# Shaping a minibinder against a LytTR-type domain

The starting design was a helical minibinder of 71 residues, and the predictions could not place it on its target with any certainty. That target was an HTH LytTR-type domain-containing protein from Lachnospiraceae, of which the sequence below may be a single domain.

Target sequence: MRRNRQLFINTRNRGITIDADKILYIESVSRKVKIHTMQEIVEAYAALGELERQLGGSFYRCHRGYLVNMAHIREYKSDCITLTGGDTVYLTKKKYGEFVNTYMWYLQNGGAFSV

Starting design: QSAAAQRAIDILFDFLQSQVKEQGEVDLAAANAEYERVVATLSSPDDRAEVKFDFEHQIKFFERKAEKLRQ

Folding the sequences together gives this model.
């Protein structure tokens, strides 16, 4: 019953609350992350591993530098995942099988409405 | 899982990503030179094979990404 999980981020002199459902994916850049949402990119000092632990469930670590929200995957191929909006993130061949299994389980457990 | 192989894979990924951001394309000669430099630091044949396999996969991905950016 917790569909509105929120990520709280401190950025310089302010705090930002981001609805997890609005996050498409997060990328790591040096000591910062770029949080790609439906509307904007939010940059913050954070570790991707910590965000992975906070966000949990629908987020998958497809690459050391990328955390994708499975709720927003439009398609996948052997070497990439495409999010809504068209951005692509790399998927290693080594991770492909694990990703497909994880994503199918996610879909089975009510992640996405399918026809 | 080898930590050394993963570090090498990450270095090569970052190199290719910066090429595409800075030049809008993959420079294969420079990419192969970086690959040789990184692989030279690996002592395990299994690690070298893993890195090679992923690097070839990365090249294809970044060539497609560069093509999309030119559209």
């Amino acid at each position: 019953m917790r569909r509105n999980r929120q990520l709280f981020i401190n950025t310089r002199n302010r705090g930002i609350t981001i609805d997890a459902d609005k996050i498409l994916y997060i990328e790591s850049v040096s000591r910062k992350v770029k949080i790609h949402t439906m509307q904007e990119i939010v940059e913050a000092y954070a570790a991707l591993g910590e965000l992975e632990r906070q966000l949990g469930g629908s987020f998958y670590r497809c690459h050391r530098g990328y955390l994708v929200n499975m709720a927003h995957i439009r398609e996948y191929k052997s070497d990439c995942i495409t999010l809504t909006g068209g951005d692509t993130v790399y998927l290693t061949k080594k991770k492909y099988g694990e990703f497909v299994n994880t994503y199918m389980w996610y879909l089975q457990n009510g992640g996405a409405f399918s026809v | 899982q080898s930590a050394a192989a993963q570090r090498a894979i990450d270095i090569l990924f970052d190199f290719l990503q910066s090429q595409v951001k800075e030049q809008g394309e993959v420079d294969l000669a420079a990419a192969n030179a970086e690959y040789e430099r990184v692989v030279a630091t690996l002592s395990s044949p299994d690690d070298r094979a893993e890195v090679k396999f992923d690097f070839e996969h990365q090249i294809k991905f970044f060539e497609r990404k560069a093509e999309k950016l030119r559209q």

All structures and outcomes here were computed from models of the binding interface, and none was measured. Each step made one or more swaps in the current lead, the best design up to that point, and was compared with it.

## The binder's first and third helices

Step 1 made F13->H + F61->M, replacing a phenylalanine in helix 1 and another in helix 3. Neither had an identifiable partner on the target. With this pair included, the binder was predicted to underperform the starting design. Its placement stayed uncertain, so no contact explained the drop, and neither swap could be blamed alone.

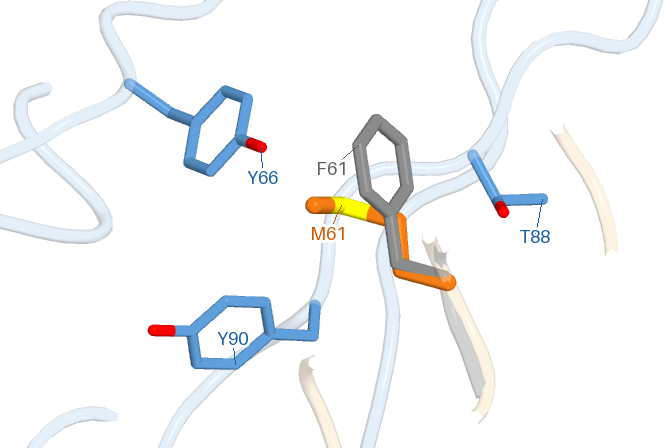
F61->M near target Y66, T88 and Y90, with the old binder laid onto the new pose, the old side chain in gray, the new one in orange and target residues in blue. In every panel, a dashed line is a polar contact in that particular model; some don't hold up in repeat predictions, and the text doesn't count them.

Step 2 made Q58->E + F61->W at two helix 3 positions whose contacts were unknown. The swaps left the design a weaker predicted binder and were dropped. They added a negative charge and a larger ring about a turn apart, but without a reliable pose the effect of each could not be traced.

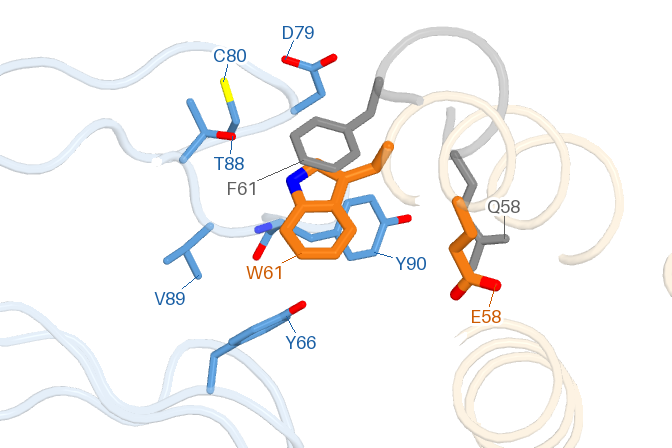
F61->W and Q58->E with target Y66, D79, C80, T88, V89 and Y90.

Step 3 made F13->S + D54->S + R64->Y, exchanging an aromatic, an acidic and a basic binder residue, none with established contacts. For this variant, binding was expected to be weaker than the current lead's. It found no settled position on the target, and the three changes could not be separated.

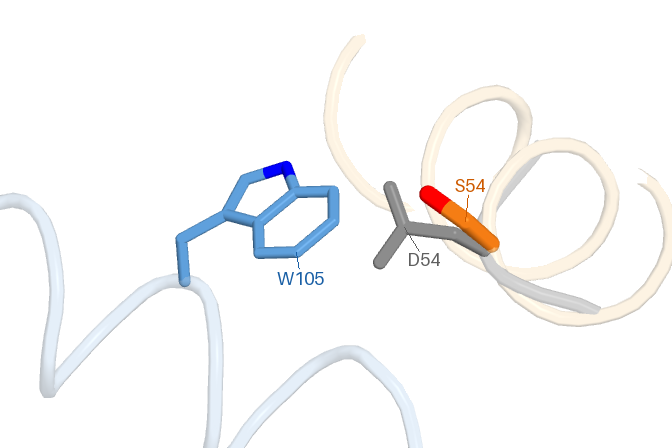
D54->S with target W105, the old binder laid onto the new pose.

Step 4 made D10->S, trading a helix 1 carboxylate with no assignable partner for a small hydroxyl. When it was introduced, the modelled complex was weaker. The pose remained unresolved, though the single swap suggested that aspartate offered something serine lacked, perhaps its charge.

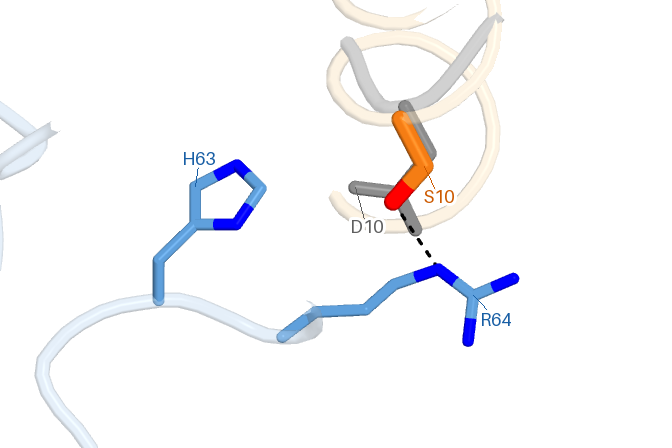
D10->S with target H63 and R64.

Step 5 made D54->K, reversing the charge of a helix 3 residue whose partners were likewise undefined. The model indicated that this weakened the interface. No dependable contacts emerged to say why, and the binder kept D54.

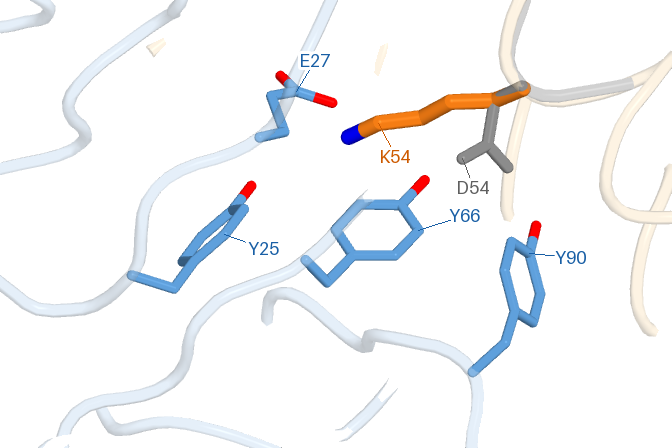
D54->K with target Y25, E27, Y66 and Y90, the old binder laid onto the new pose.

Step 6 made F53->M + K65->R in helix 3, again with no known contacts for the old residues. With both included, the binder was predicted to track the current lead closely. One position stayed hydrophobic and the other positive, which may explain the lack of change, although the placement was still doubtful. The starting design remained the lead.

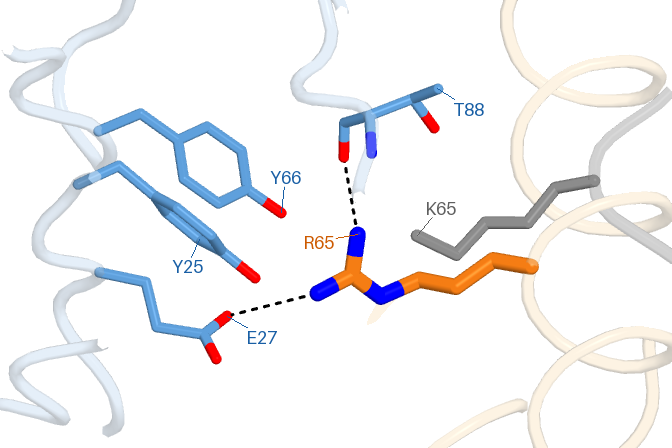
K65->R with target Y25, E27, Y66 and T88.

Step 7 made H57->R, replacing a helix 3 histidine that had no reliable position against the target. This left the design a far stronger predicted binder, and it became the current lead. The complex now had a defined pose, in which binder R57 hydrogen-bonded to the backbone of target S78 and L91 and lay against target D79, Y90 and K93. Arginine reaches farther than histidine and ends in a flat group rich in hydrogen-bond donors. It probably anchored the binder by bridging two target loops.

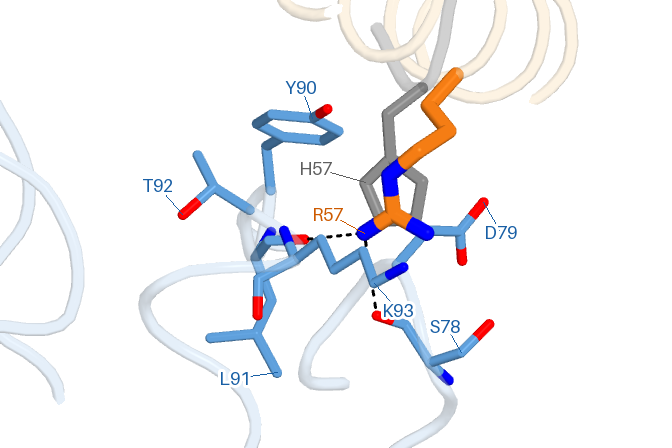
H57->R with target S78, D79, Y90, L91, T92 and K93.

## The binder's N-terminus and helix 1

Step 8 made Q1->S + I9->S. Binder Q1 had only grazed target K94, and I9 had no consistent contact with the target. Binding was expected to be stronger than the current lead's, and both swaps were carried forward.

Binder S1 and the unchanged Q6 now both hydrogen-bonded to target K94, while S9 still had no lasting partner. Binder D54, meanwhile, lost its hydrogen bond and packing with target Y90. A small shift in how the binder sat may have helped overall, but neither serine could be given the credit alone.

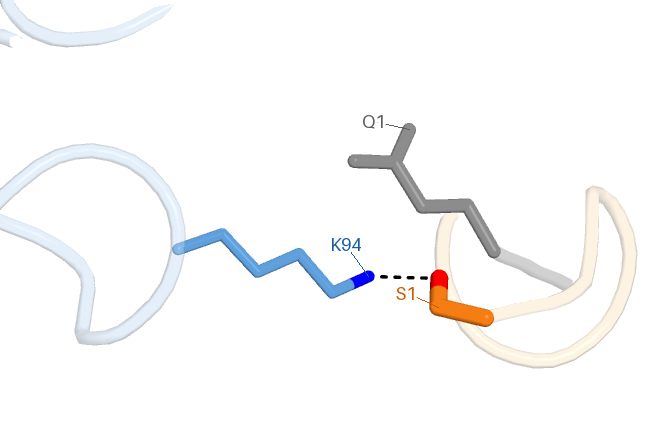
Q1->S with target K94.

Step 9 made D14->H, at an aspartate that formed a salt bridge with target R64. With histidine there, the predicted complex was far weaker, so D14 stayed. H14 held no regular contact with the target. Binder Q6 also lost its hydrogen bond to target K94, and a backbone hydrogen bond between binder D10 and target R64 disappeared. A mostly neutral ring presumably could not replace a carboxylate opposite the positive arginine.

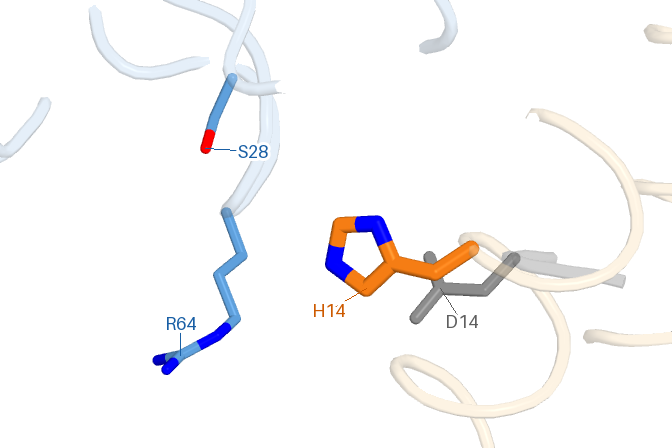
D14->H with target S28 and R64.

Step 10 made F13->H, where the phenylalanine had rested against target H63, Y66 and Y90. According to the model, the swap greatly strengthened the interface, and it joined the lead. H13 kept those neighbours and added a hydrogen bond to target Y66. Binder Q17 gained a hydrogen bond to target E27 and binder D54 hydrogen-bonded to target Y90 again, although the backbone bond between binder D10 and target R64 was lost.

Histidine probably suited this patch because its rings carry polar groups, so a partner can both pack and hydrogen-bond. The same swap had been part of the losing pair in step 1, but there it came with F61->M, in a binder that lacked R57 and a defined pose.

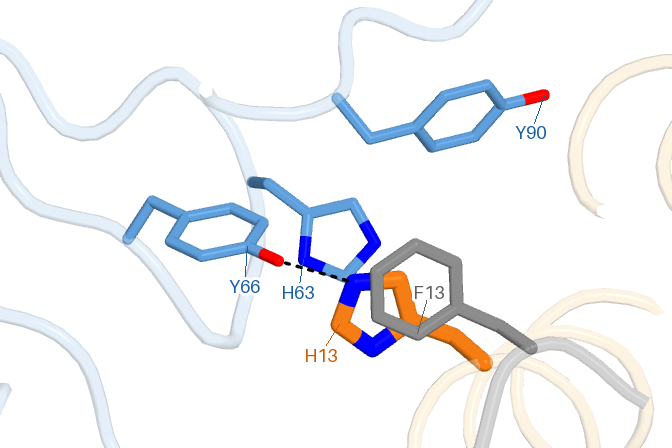
F13->H with target H63, Y66 and Y90.

## Around the target's Y90

Step 11 made D54->S + K65->Y. Binder D54 had packed against and hydrogen-bonded to target Y90, and binder K65 had hydrogen-bonded to the backbone of target T88. Carrying both swaps, the binder was predicted to fall far short of the current lead, and it could no longer be placed reliably. Changing two polar attachments to the same target strand may have released helix 3, though the share of each swap was unknown.

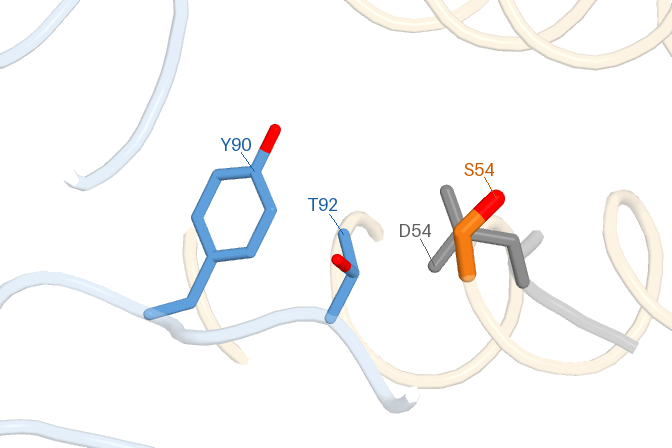
D54->S with target Y90 and T92.

Step 12 made Q58->L, at a glutamine that leaned on target Y90. The swap left the design a much weaker binder in the model. L58 still touched that tyrosine, but binder D54, a helical turn away, lost both its hydrogen bonding and its packing there. The branched, nonpolar leucine seemed to disturb an arrangement that glutamine allowed.

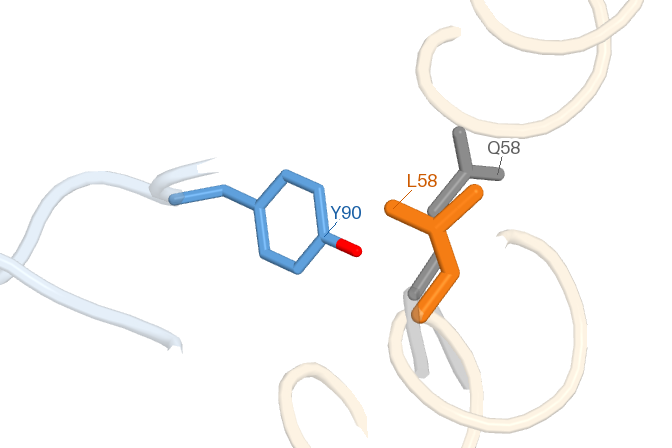
Q58->L with target Y90.

Step 13 made H13->Q, replacing the ring that sat among target H63, Y66 and Y90 and hydrogen-bonded to Y66. For this variant, binding was expected to be far weaker than the current lead's.

Q13 hydrogen-bonded to target H63 and packed against H63 and Y90, but no longer engaged Y66. Binder D10 gained contact with target H63, while binder Q17, E50 and D54 lost polar links to target E27, K94 and Y90, respectively. Phenylalanine had offered a ring and glutamine a polar group, so histidine's advantage probably lay in offering both.

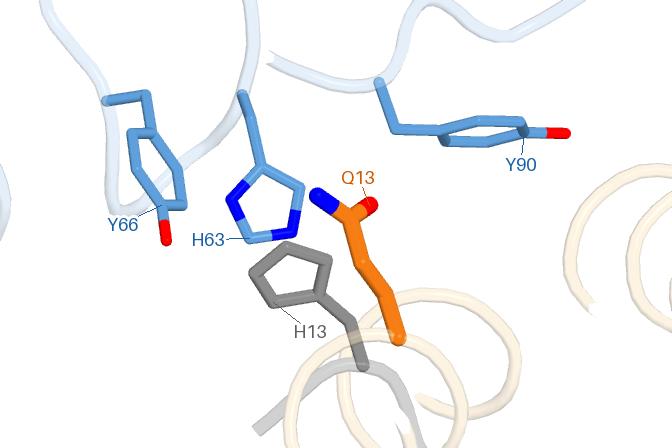
H13->Q with target H63, Y66 and Y90.

Step 14 made R57->H, restoring the original residue. The arginine had hydrogen-bonded to target Y90 and the backbone of S78 and L91, while lying against D79, Y90 and K93. When histidine returned, the modelled complex was far weaker. The defined pose vanished, which implied that the swaps gained since step 7 could not hold the binder in place without the arginine.

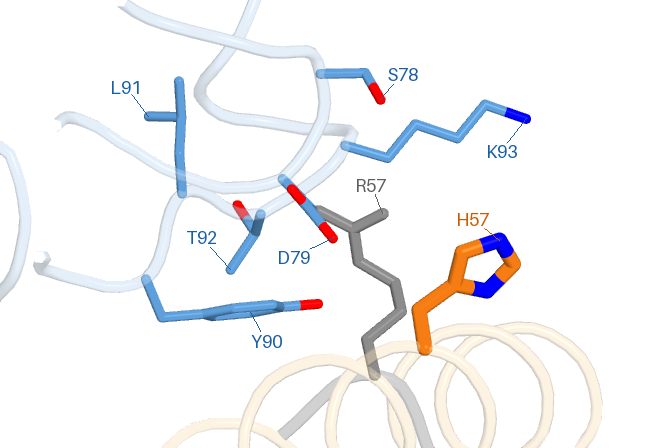
R57->H with target S78, D79, Y90, L91, T92 and K93.

## The target surface at E27, Y90 and K94

Step 15 made Q6->E + Q17->K + K21->I along helix 1. Binder Q6 had hydrogen-bonded to target K94, and binder Q17 to target E27. Binder K21 had formed a salt bridge with target E27 and touched V29, but also lay near the target's positive K34. The model indicated that the three swaps strengthened the interface, and all were kept.

E6 formed a salt bridge with target K94. K17 took over the bridge to target E27, hydrogen-bonded to the backbone of S28 and packed against Y66, while I21 kept the contact with V29. Moving the positive charge one turn along the helix plausibly preserved its attraction to target E27 while easing repulsion from K34. The gain, however, belonged to the set as a whole.

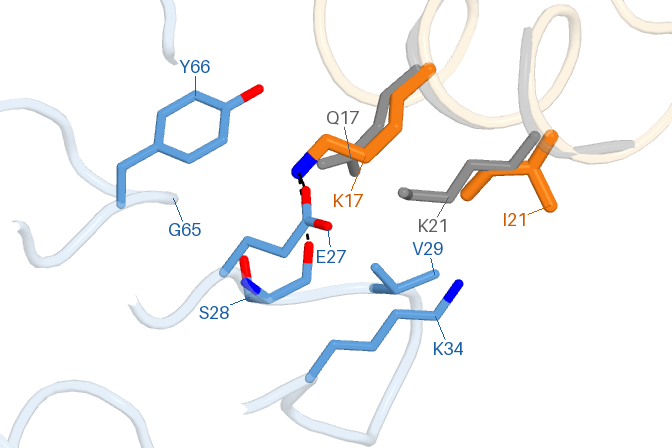
Q17->K and K21->I with target E27, S28, V29, K34, G65 and Y66.

Step 16 made Q58->M, again replacing the glutamine beside target Y90. With methionine included, the binder was predicted to underperform the current lead. M58 kept the tyrosine contact, but binder D54 stopped packing against target Y90, and binder K17 against target Y66. Both nonpolar replacements had thus cost neighbouring contacts, suggesting that glutamine's polar tip fitted these surroundings better.

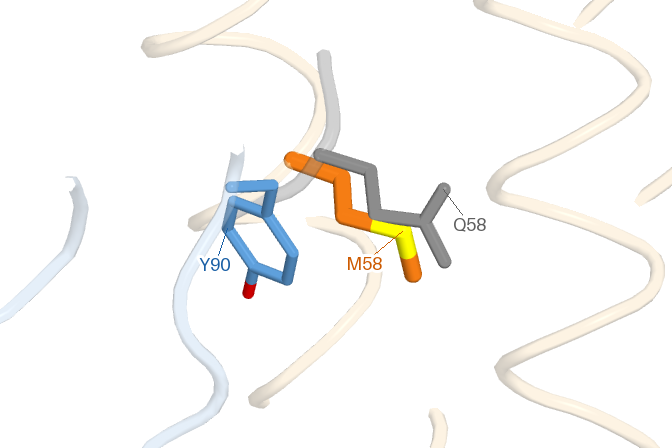
Q58->M with target Y90.

Step 17 made S1->N, at the serine that hydrogen-bonded to target K94. The swap left the design about as good a predicted binder, and the lead was unchanged. N1 only brushed the lysine, so the terminal hydrogen bond seemed to matter little, at least with binder E6 also engaging it.

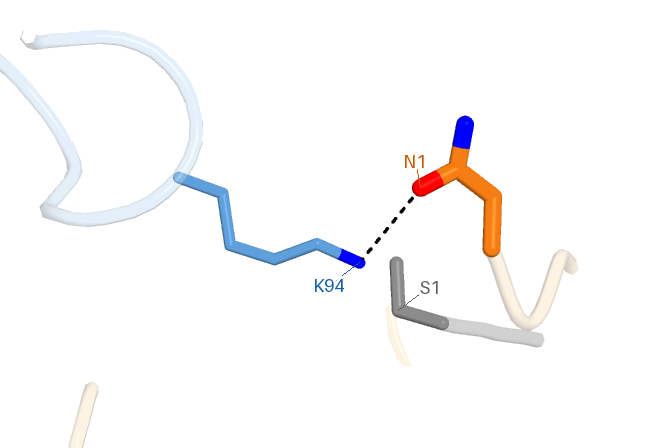
S1->N with target K94.

Step 18 made E6->N, replacing the glutamate in the salt bridge with target K94. Binding was expected to be about on par with the current lead's, and E6 was retained. N6 hydrogen-bonded to the same lysine, so a neutral polar partner apparently sufficed. This hinted that the gain in step 15 owed more to binder positions 17 and 21.

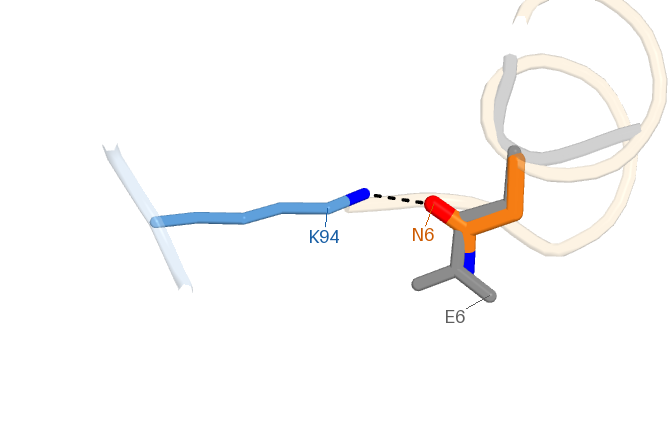
E6->N with target K94.

## The whole interface

The best design overall came from step 15 and carried Q1->S + Q6->E + I9->S + F13->H + Q17->K + K21->I + H57->R. It was predicted to bind far better than the starting design, with helices 1 and 3 confidently placed on the target.

Final design: SSAAAERASDILHDFLKSQVIEQGEVDLAAANAEYERVVATLSSPDDRAEVKFDFERQIKFFERKAEKLRQ

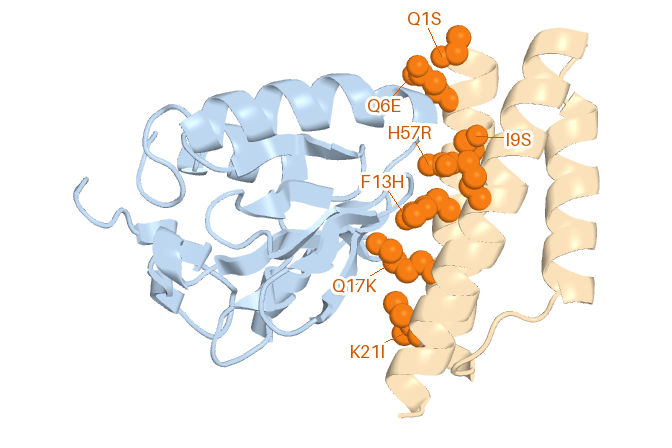
The whole final complex, with the target in pale blue, the binder in pale orange and the side chains that differ from the start as orange spheres.

Against this target, the predictions favor a binder anchored by arginine at position 57, where it reaches the backbone of target S78 and L91. Around target Y90 they favor polar side chains that also pack, with aspartate at binder position 54 and glutamine at 58. Helix 3 adds F61 against target C80 and the T88 to Y90 strand, F53 against target K93, R64 paired with target D79, and K65 and K68 bonded to the target backbone, although none of these was varied alone.

On helix 1, the predictions favor histidine at 13, a polar ring that meets target H63, Y66 and Y90, and aspartates at 10 and 14 opposite target R64. Lysine at 17 with isoleucine at 21 appears to suit target E27 and V29. Binder positions 1 and 6, near target K94, are more tolerant, and each accepted asparagine.

The changes to avoid, on these predictions, are histidine in place of the anchoring arginine, loss of the acids facing target R64, loss of the ring at binder position 13, and nonpolar side chains at 58, which kept their own contact with the target while their neighbours lost theirs.